# Antibody Recognition of a Pseudomonas DUF465 Protein

Target, a DUF465 domain-containing protein from Pseudomonas: MVAEHNLHKDFPDKVQKFEELRQNNPEFAKLIEQYDALDQEILEIEGMVENSGDEELNRCRRERVVIKDKIARELQGS

Starting antibody Fv, with each chain numbered sequentially: VH: QITLKESGPTLVKPTQTLTLTCTVSGFLVEYYYLNWIRQPPGKALEWLGVIDHKGNTDYNAAFMSRLTITKDNSKNQVVLTMNNMDPVDTATYYCARHLRWYPYTPFAYWGQGTLVTVSS VL: DIQMTQSPSSLSASVGDRVTITCKASQDIDDYLAWYQQKPGKAPKLLIYDASTLETGVPDRFSGSGYGTDFTFTISSLQPEDIATYFCQQYDDYPRTFGQGTKLEIK

Backbone model:
């Protein structure tokens, strides 16, 4: 839910398409679920002083970018 | 350090119920999807089912009539129950955790496995 | 169910050889594919995920490629410690399914 609001801000001219895809396209809904879960996991890692390994956090952030790029392609492709 | 360990090994007779406990450390079961997978001797791995962070389950249709997965967050454990065991169910059974908090990732962490033998 | 077909079922190679294993999915799984190594008596070890991403601590002689239905796993220069069985696995849909494995032996 929070991640969806942030994605709407990143694609403000695509909010109607975003909502259409989220309701009607299971593969798009899967991408949103992945993005939201990974975003929350990143926040947890960032909050851990002792366990915030730069390599693991950087890997998670790169994965989040990849998922966001997939979301953007779906929004542009229709 | 992340570890998973299946109880056993176990010998059961045909028609009996198998119960396996996966005990984990280094993470909390309440944040992750936990899976059960088996491997019959010399054969491919077979996914049995998963329990999500909220306790919801999804089972392989081939086993779902006799399969139950539960978890106990306070003990950091996931339990597999499989009814009406048959000799063809002889296999090594694994519990496994995904890489991330969501299930569209590989199984990054596995238990050592436990041999279950079903024999008269 | 998504069928995962590996080729070959077994192979023998010399130290230093380039080894290639393929995996074919019965339907489009995008890049939701992993490769595992399994040594006798041990659990599978994750090597590669999302078709081409190397897991932490895995040597860079291991690589993967593909998208959709056809995937390739490569060991660029085979080492003695690479004797094992290798499996692909899809995580695009339930049930999760595995290839039958490729047994790799050293000559």
């Amino acid at each position: 839910m929070v991640a969806e609001h942030n994605l709407h801000k990143d694609f403000p001219d695509k909010v109607q398409k975003f909502e259409e895809l989220r309701q009607n396209n299971p593969e798009f809904a899967k991408l949103i679920e992945q993005y939201d879960a990974l975003d929350q996991e990143i926040l947890e890692i960032e909050g851990m002083v002792e366990n915030s390994g730069d390599e693991e956090l950087n890997r998670c952030r790169r994965e989040r970018v990849v998922i966001k790029d997939k979301i953007a392609r779906e929004l542009q492709g229709s | 350090q992340i570890t998973l360990k299946e109880s056993g090994p176990t010998l059961v007779k045909p028609t009996q119920t198998l119960t396996l406990t996966c005990t984990v450390s280094g993470f909390l079961v309440e944040y992750y999807y936990l899976n059960w997978i088996r491997q019959p001797p010399g054969k491919a791995l077979e996914w049995l089912g998963v329990i999500d962070h909220k306790g919801n389950t999804d089972y392989n249709a081939a086993f779902m009539s006799r399969l139950t997965i539960t978890k106990d967050n306070s003990k950091n454990q996931v339990v597999l129950t499989m009814n009406n065991m048959d000799p063809v169910d002889t296999a090594t059974y694994y519990c496994a955790r995904h890489l991330r908090w969501y299930p569209y990732t590989p199984f990054a962490y596995w238990g050592q496995g436990t041999l279950v033998t079903v024999s008269s | 169910d998504i069928q995962m077909t590996q080729s070959p079922s077994s192979l023998s190679a010399s130290v230093g050889d380039r080894v290639t294993i393929t995996c074919k999915a019965s339907q489009d799984i995008d890049d939701y594919l992993a490769w595992y190594q399994q040594k006798p008596g041990k659990a599978p070890k994750l090597l590669i995920y999302d078709a081409s991403t190397l897991e932490t601590g895995v040597p860079d002689r291991f690589s993967g490629s593909g998208y959709g239905t056809d995937f390739t796993f490569t060991i660029s220069s085979l080492q003695p410690e690479d004797i094992a069985t290798y499996f692909c696995q899809q995580y695009d849909d339930y049930p999760r399914t595995f290839g039958q494995g490729t047994k790799l032996e050293i000559k």

Every structure and every effect on binding described here came from computation, and none was measured.

## Variant 1

Heavy-chain Y32→R + light-chain Y49→K replaced two tyrosines. The first, in CDR-H1, grazed target E41, and the second, in the framework, hydrogen-bonded to target E63.

Computed binding went down sharply, and the starting design remained the parent. No reliable bound structure emerged to explain the loss, but placing positive charges near acidic residues was evidently not enough.

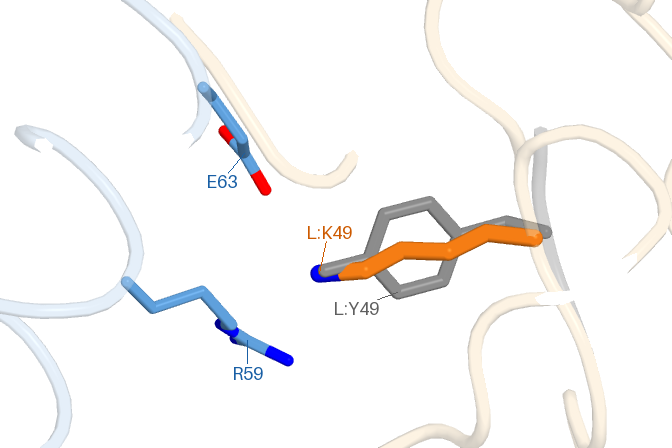
Light-chain Y49→K, overlaid on the parent's pose, with the old side chain in gray, the new one in orange and target R59 and E63 in blue. These views use one predicted model apiece and draw its polar contacts as dashes; the text counts only contacts that most of the models share.

## Variant 2

Heavy-chain L28→Y + R100→F + W101→R altered two loops. In CDR-H1, L28 had no stable contact. In CDR-H3, R100 formed salt bridges with target E56 and E63 but lay near the like-charged R59. Heavy-chain W101 rested against target Q40, E41 and E44, with a backbone hydrogen bond to E41.

The combination was predicted to strengthen binding and became the parent. Heavy-chain F100 nestled against target L38, R59, C60 and E63, probably trading charge repulsion and two salt bridges for better nonpolar packing. Heavy-chain R101 kept the contacts with target E41 and added a salt bridge to E44, which the new Y28 also touched. Elsewhere, heavy-chain Y32, L99 and Y104 gained contacts with target E41, R59 and E33, respectively. No single mutation could be credited.

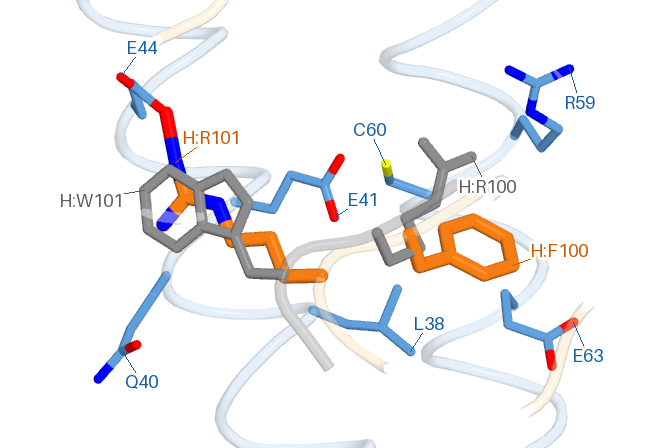
Heavy-chain R100→F + W101→R, with target L38, Q40, E41, E44, R59, C60 and E63.

## Variant 3

Heavy-chain Y28→K + Y104→D put charges in place of two rings. Y28 lay against target E44, while Y104, in CDR-H3, contacted target K30 and Q34 and hydrogen-bonded to E33.

The predicted effect was negative, so neither mutation was kept. The lysine only brushed target E44, and the aspartate hydrogen-bonded to Q34 without reproducing the tyrosine's other contacts. Lost aromatic packing at either site may have been responsible.

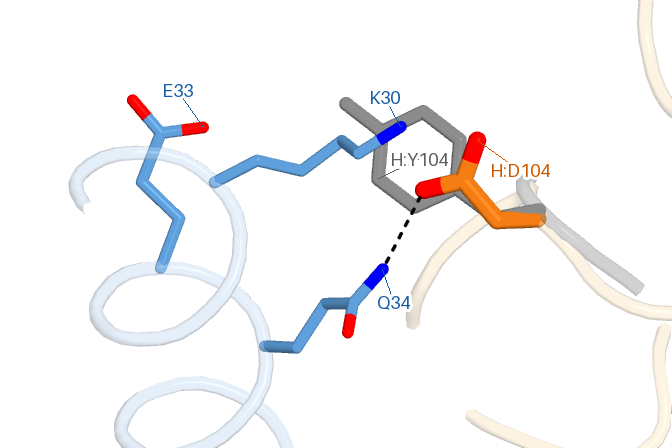
Heavy-chain Y104→D, with target K30, E33 and Q34.

## Variant 4

Heavy-chain R97→K changed an arginine at the base of CDR-H3 that formed a salt bridge with target E41.

This mutation was predicted to weaken binding and was dropped. Despite carrying the same charge, lysine made no lasting target contact. The bridge probably depended on arginine's longer reach and broad guanidinium group.

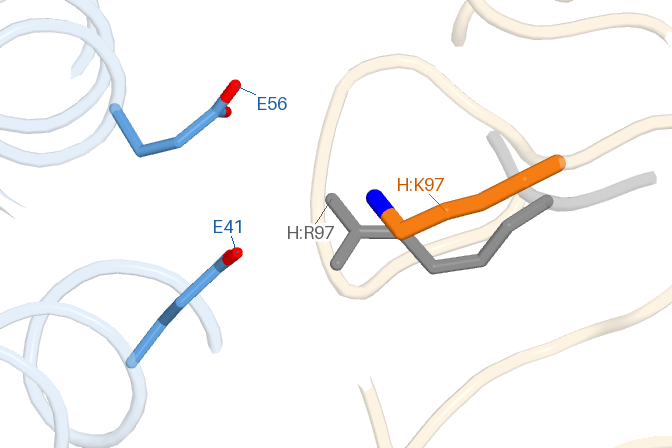
Heavy-chain R97→K, with target E41 and E56.

## Variant 5

Heavy-chain F100→R + R101→G restored the original residue at 100 and removed the neighboring side chain. F100 had contacted target L38, R59, C60 and E63, and R101 had engaged target E41 and E44.

The pair was predicted to be strongly deleterious, and the parent stood. The complex could not be modelled with confidence. Arginine at 100 had been accommodated in the starting design, so the loss may have reflected giving up both parental side chains at once.

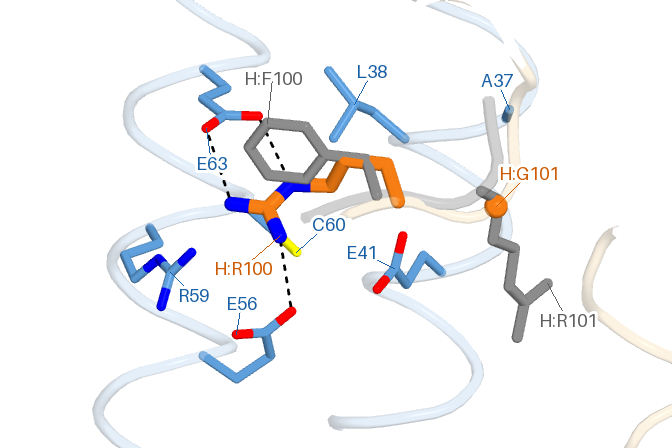
Heavy-chain F100→R + R101→G, with target residues including L38, E41, R59, C60 and E63.

## Variant 6

Heavy-chain H53→N + light-chain Y32→D fell in CDR-H2 and CDR-L1, where neither parental residue touched the target consistently.

Computed binding went up, and both mutations were carried forward. The new residues made no stable contacts either, so the contacts did not explain the gain.

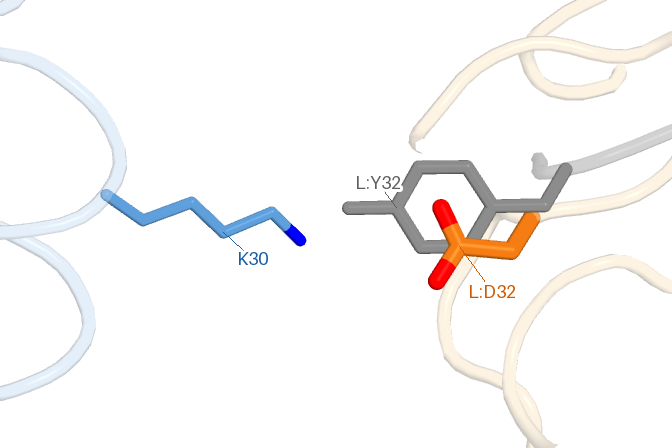
Light-chain Y32→D, with target K30.

## Variant 7

Heavy-chain L99→P + F100→R + Y104→R changed three CDR-H3 residues. The leucine leaned on target R59, the phenylalanine occupied the patch around target L38 and C60, and the tyrosine covered target K30, E33 and Q34.

The predicted effect was strongly negative, and the variant was discarded. With no trustworthy pose, the cause was uncertain. Two aromatic rings were gone, and proline may also have distorted the loop.

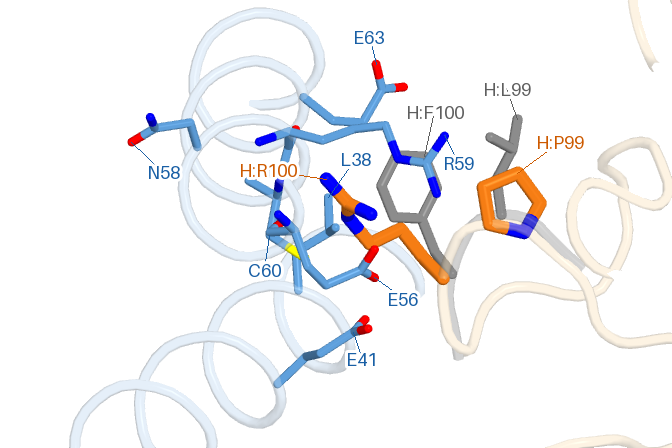
Heavy-chain L99→P + F100→R, overlaid on the parent's pose, with target residues including L38, R59, C60 and E63.

## Variant 8

Heavy-chain F100→L altered only the residue lying against target L38, R59, C60 and E63.

Computed binding went down steeply, so phenylalanine stayed. No convincing bound arrangement was found. Because leucine is also nonpolar, the site appeared to need the size or flat aromatic face of phenylalanine as well as its hydrophobicity.

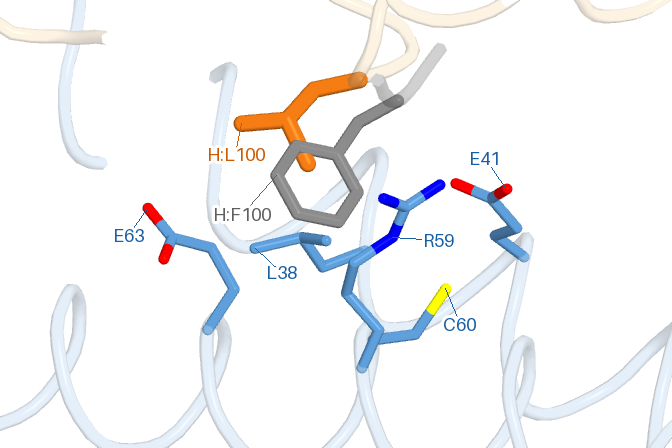
Heavy-chain F100→L, overlaid on the parent's pose, with target L38, E41, R59, C60 and E63.

## Variant 9

Heavy-chain R97→K + L99→H replaced the arginine, which in this parent paired with target E56, and the leucine beside target R59.

Together they were predicted to be roughly neutral, and the parent was retained. Lysine again lost the salt bridge, while histidine both packed against target R59 and hydrogen-bonded to it. That bond may have offset the cost seen in variant 4, although the two variants had different parents.

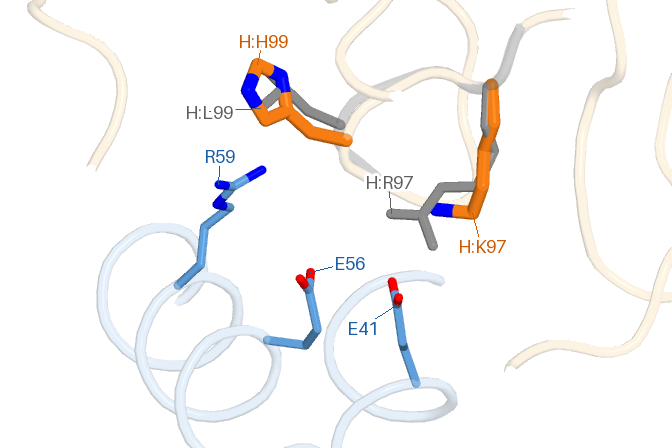
Heavy-chain R97→K + L99→H, with target E41, E56 and R59.

## Variant 10

Heavy-chain Y32→R + Y104→R exchanged two tyrosines that each combined packing with a hydrogen bond, the first at target E41 and the second across target K30, E33 and Q34.

The mutations were predicted to weaken binding and were not adopted. Heavy-chain R32 formed salt bridges with target E41, E44 and E56, but heavy-chain R104 lost the ring's contacts and sat near the positive target K30. Light-chain D50 also approached the like-charged target E63. These costs seemed to outweigh the new bridges.

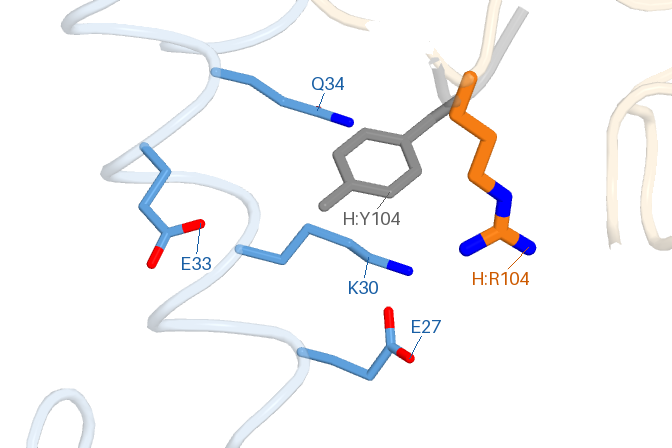
Heavy-chain Y104→R, with target E27, K30, E33 and Q34.

## Variant 11

Heavy-chain F100→H + Y102→R affected two CDR-H3 rings that shared target L38. The phenylalanine also touched target R59, C60 and E63, and the tyrosine target Q34 and A37.

This variant was predicted to be severely deleterious and was set aside. It gave no dependable structure, but more polar side chains plausibly suited the nonpolar surface at target A37 and L38 poorly.

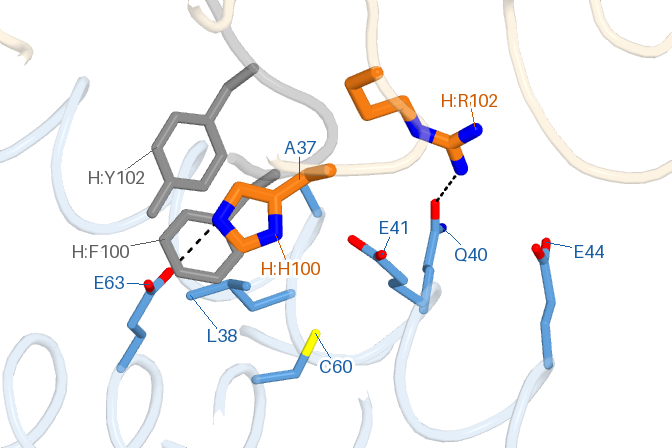
Heavy-chain F100→H + Y102→R, with target residues including A37, L38, C60 and E63.

## Variant 12

Heavy-chain Y28→M + Y109→S removed two tyrosines. Y28 had no persistent contact in this parent, whereas Y109, at the end of CDR-H3, hydrogen-bonded to target R59.

The predicted effect was negative, leaving the parent unchanged. Neither replacement held a target contact, and heavy-chain Y104 lost its hold on target E33 and Q34. Serine was probably too short to stand in for tyrosine, though the methionine may have contributed.

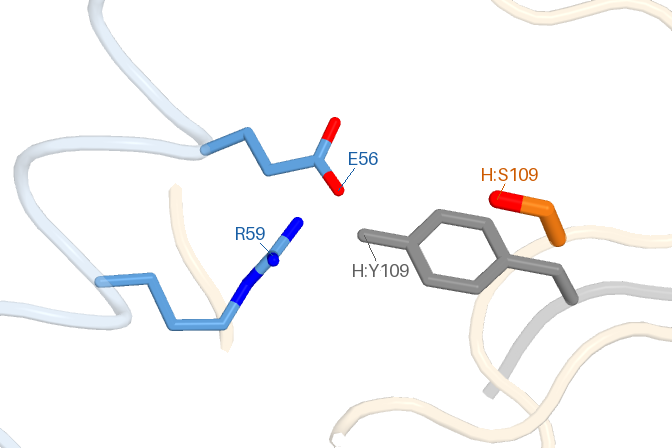
Heavy-chain Y109→S, with target E56 and R59.

## Variant 13

Heavy-chain A108→L enlarged a CDR-H3 residue that scarcely reached target R59.

The mutation was predicted to strengthen binding, and this variant became the parent. Leucine packed against target R59, probably filling space that alanine had left open beside the long arginine side chain. Heavy-chain Y109 exchanged its hydrogen bond to target R59 for packing against E56. The gain came despite light-chain E55 now lying near the like-charged target E55.

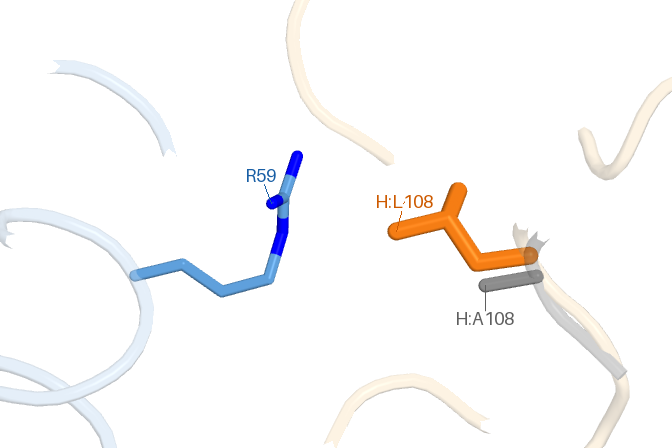
Heavy-chain A108→L, with target R59.

## Variant 14

Heavy-chain L34→V + T57→K + L99→P placed one mutation in each heavy-chain CDR. Of the old residues, only L99 made a stable contact, with target R59.

Computed binding went down substantially, and all three were rejected. Proline still touched target R59, but heavy-chain F100 shifted from target R59, C60 and E63 toward A37 and E41. Proline's constrained backbone may have redirected the adjacent ring.

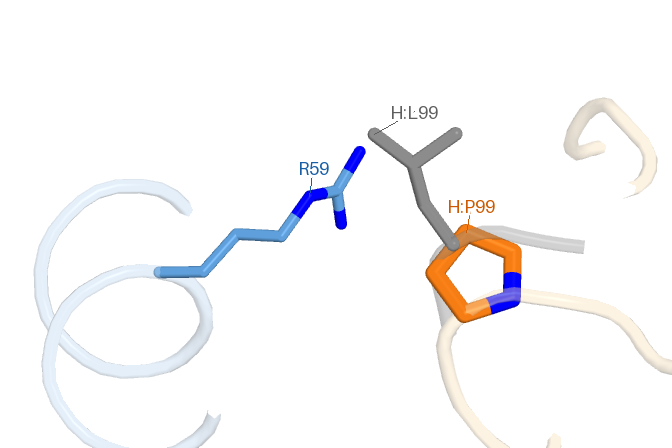
Heavy-chain L99→P, with target R59.

## Variant 15

Heavy-chain F100→G removed the side chain seated against target L38, R59, C60 and E63.

It was predicted to weaken binding greatly and was not kept. Glycine made only glancing contact with target E41. Heavy-chain Y102 also left target A37 and L38, and heavy-chain Y104 lost its hydrogen bond to target E33, suggesting that phenylalanine helped to position the rest of the loop.

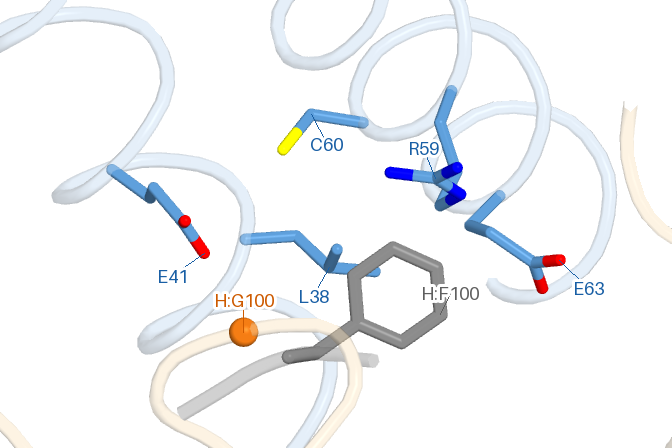
Heavy-chain F100→G, with target L38, E41, R59, C60 and E63.

## Variant 16

Heavy-chain L34→V + L99→P repeated variant 14 without T57→K, again replacing one leucine with no stable target contact and one beside target R59.

The predicted effect was strongly negative, and the parent remained. Heavy-chain F100 slid toward target A37 and E41 as before, so neither the shift nor the loss required T57→K. Proline, next to the ring, was the likelier cause, but the valine could not be excluded.

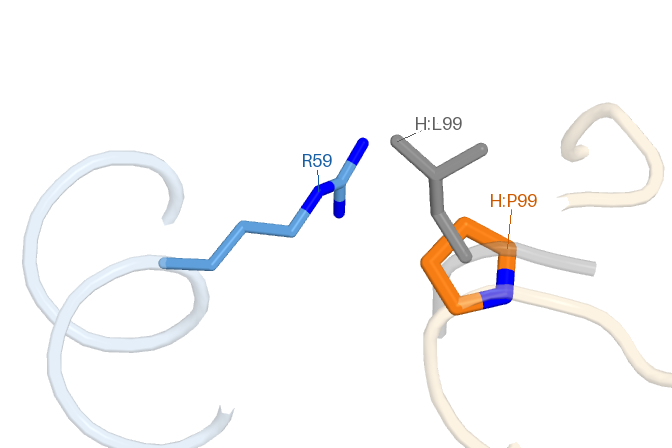
Heavy-chain L99→P, shown with target R59.

## Variant 17

Heavy-chain Y28→H + R101→H changed a tyrosine that skimmed target E44 and an arginine that lay against target E41 and formed a salt bridge with E44.

The pair was predicted to be deleterious and was dropped. Heavy-chain H28 remained peripheral, while H101 contacted target E41 and hydrogen-bonded to E44. Histidine is mostly uncharged at neutral pH, so the lost salt bridge was a likely cause, although heavy-chain L99 also lost contact with target R59.

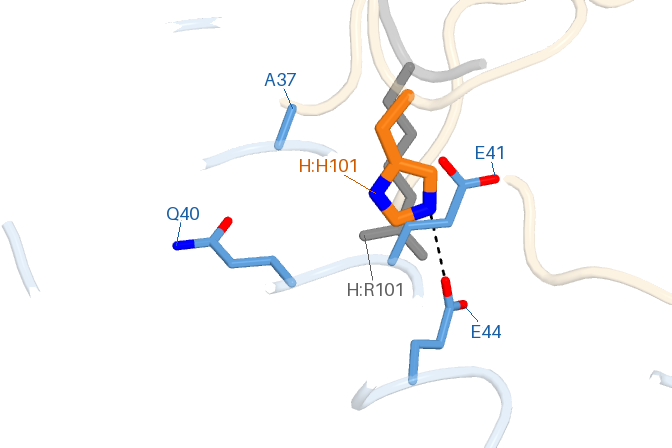
Heavy-chain R101→H, with target A37, Q40, E41 and E44.

## The final design and the target's preferences

The best design was variant 13: VH: QITLKESGPTLVKPTQTLTLTCTVSGFYVEYYYLNWIRQPPGKALEWLGVIDNKGNTDYNAAFMSRLTITKDNSKNQVVLTMNNMDPVDTATYYCARHLFRYPYTPFLYWGQGTLVTVSS VL: DIQMTQSPSSLSASVGDRVTITCKASQDIDDDLAWYQQKPGKAPKLLIYDASTLETGVPDRFSGSGYGTDFTFTISSLQPEDIATYFCQQYDDYPRTFGQGTKLEIK

It carried heavy-chain L28→Y + H53→N + R100→F + W101→R + A108→L and light-chain Y32→D. Its interface was modelled with confidence, and its predicted binding was far stronger than that of the starting design.

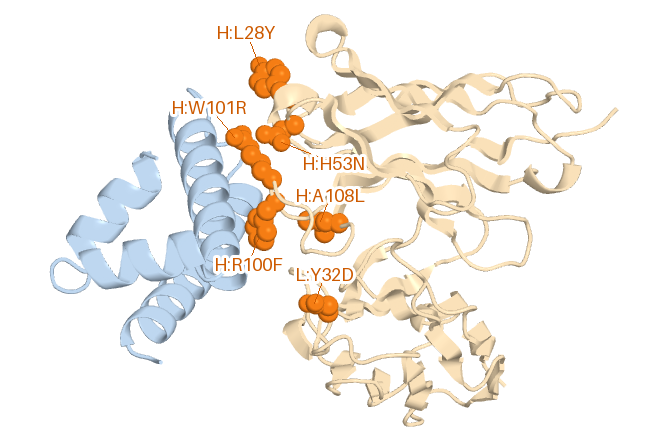
The final complex, with the target in pale blue, the antibody in pale orange and the side chains that differ from the start as orange spheres.

The predictions favored an interface carried by CDR-H3 against the target's helices. The clearest preference was for phenylalanine at heavy-chain 100, seated against target L38, R59, C60 and E63. Tyrosines at heavy-chain 102 and 104 extended the aromatic contact across target K30, E33, Q34, A37 and L38, although neither was mutated alone. Target R59 favored leucine over alanine at heavy-chain 108 and was also held by heavy-chain L99 and a salt bridge from light-chain E55.

Around this core, the predictions favored well-placed charges and hydrogen bonds. Arginines at heavy-chain 97 and 101 reached target E56 and E44, and tyrosines at heavy-chain 32 and 109 bonded to target E41 and E56.

They disfavored smaller or more polar residues at heavy-chain 100, lysine alone at 97, and combinations with proline at 99. Although the site is rich in glutamate, every variant that exchanged a contacting tyrosine for a charged residue was predicted to bind more weakly.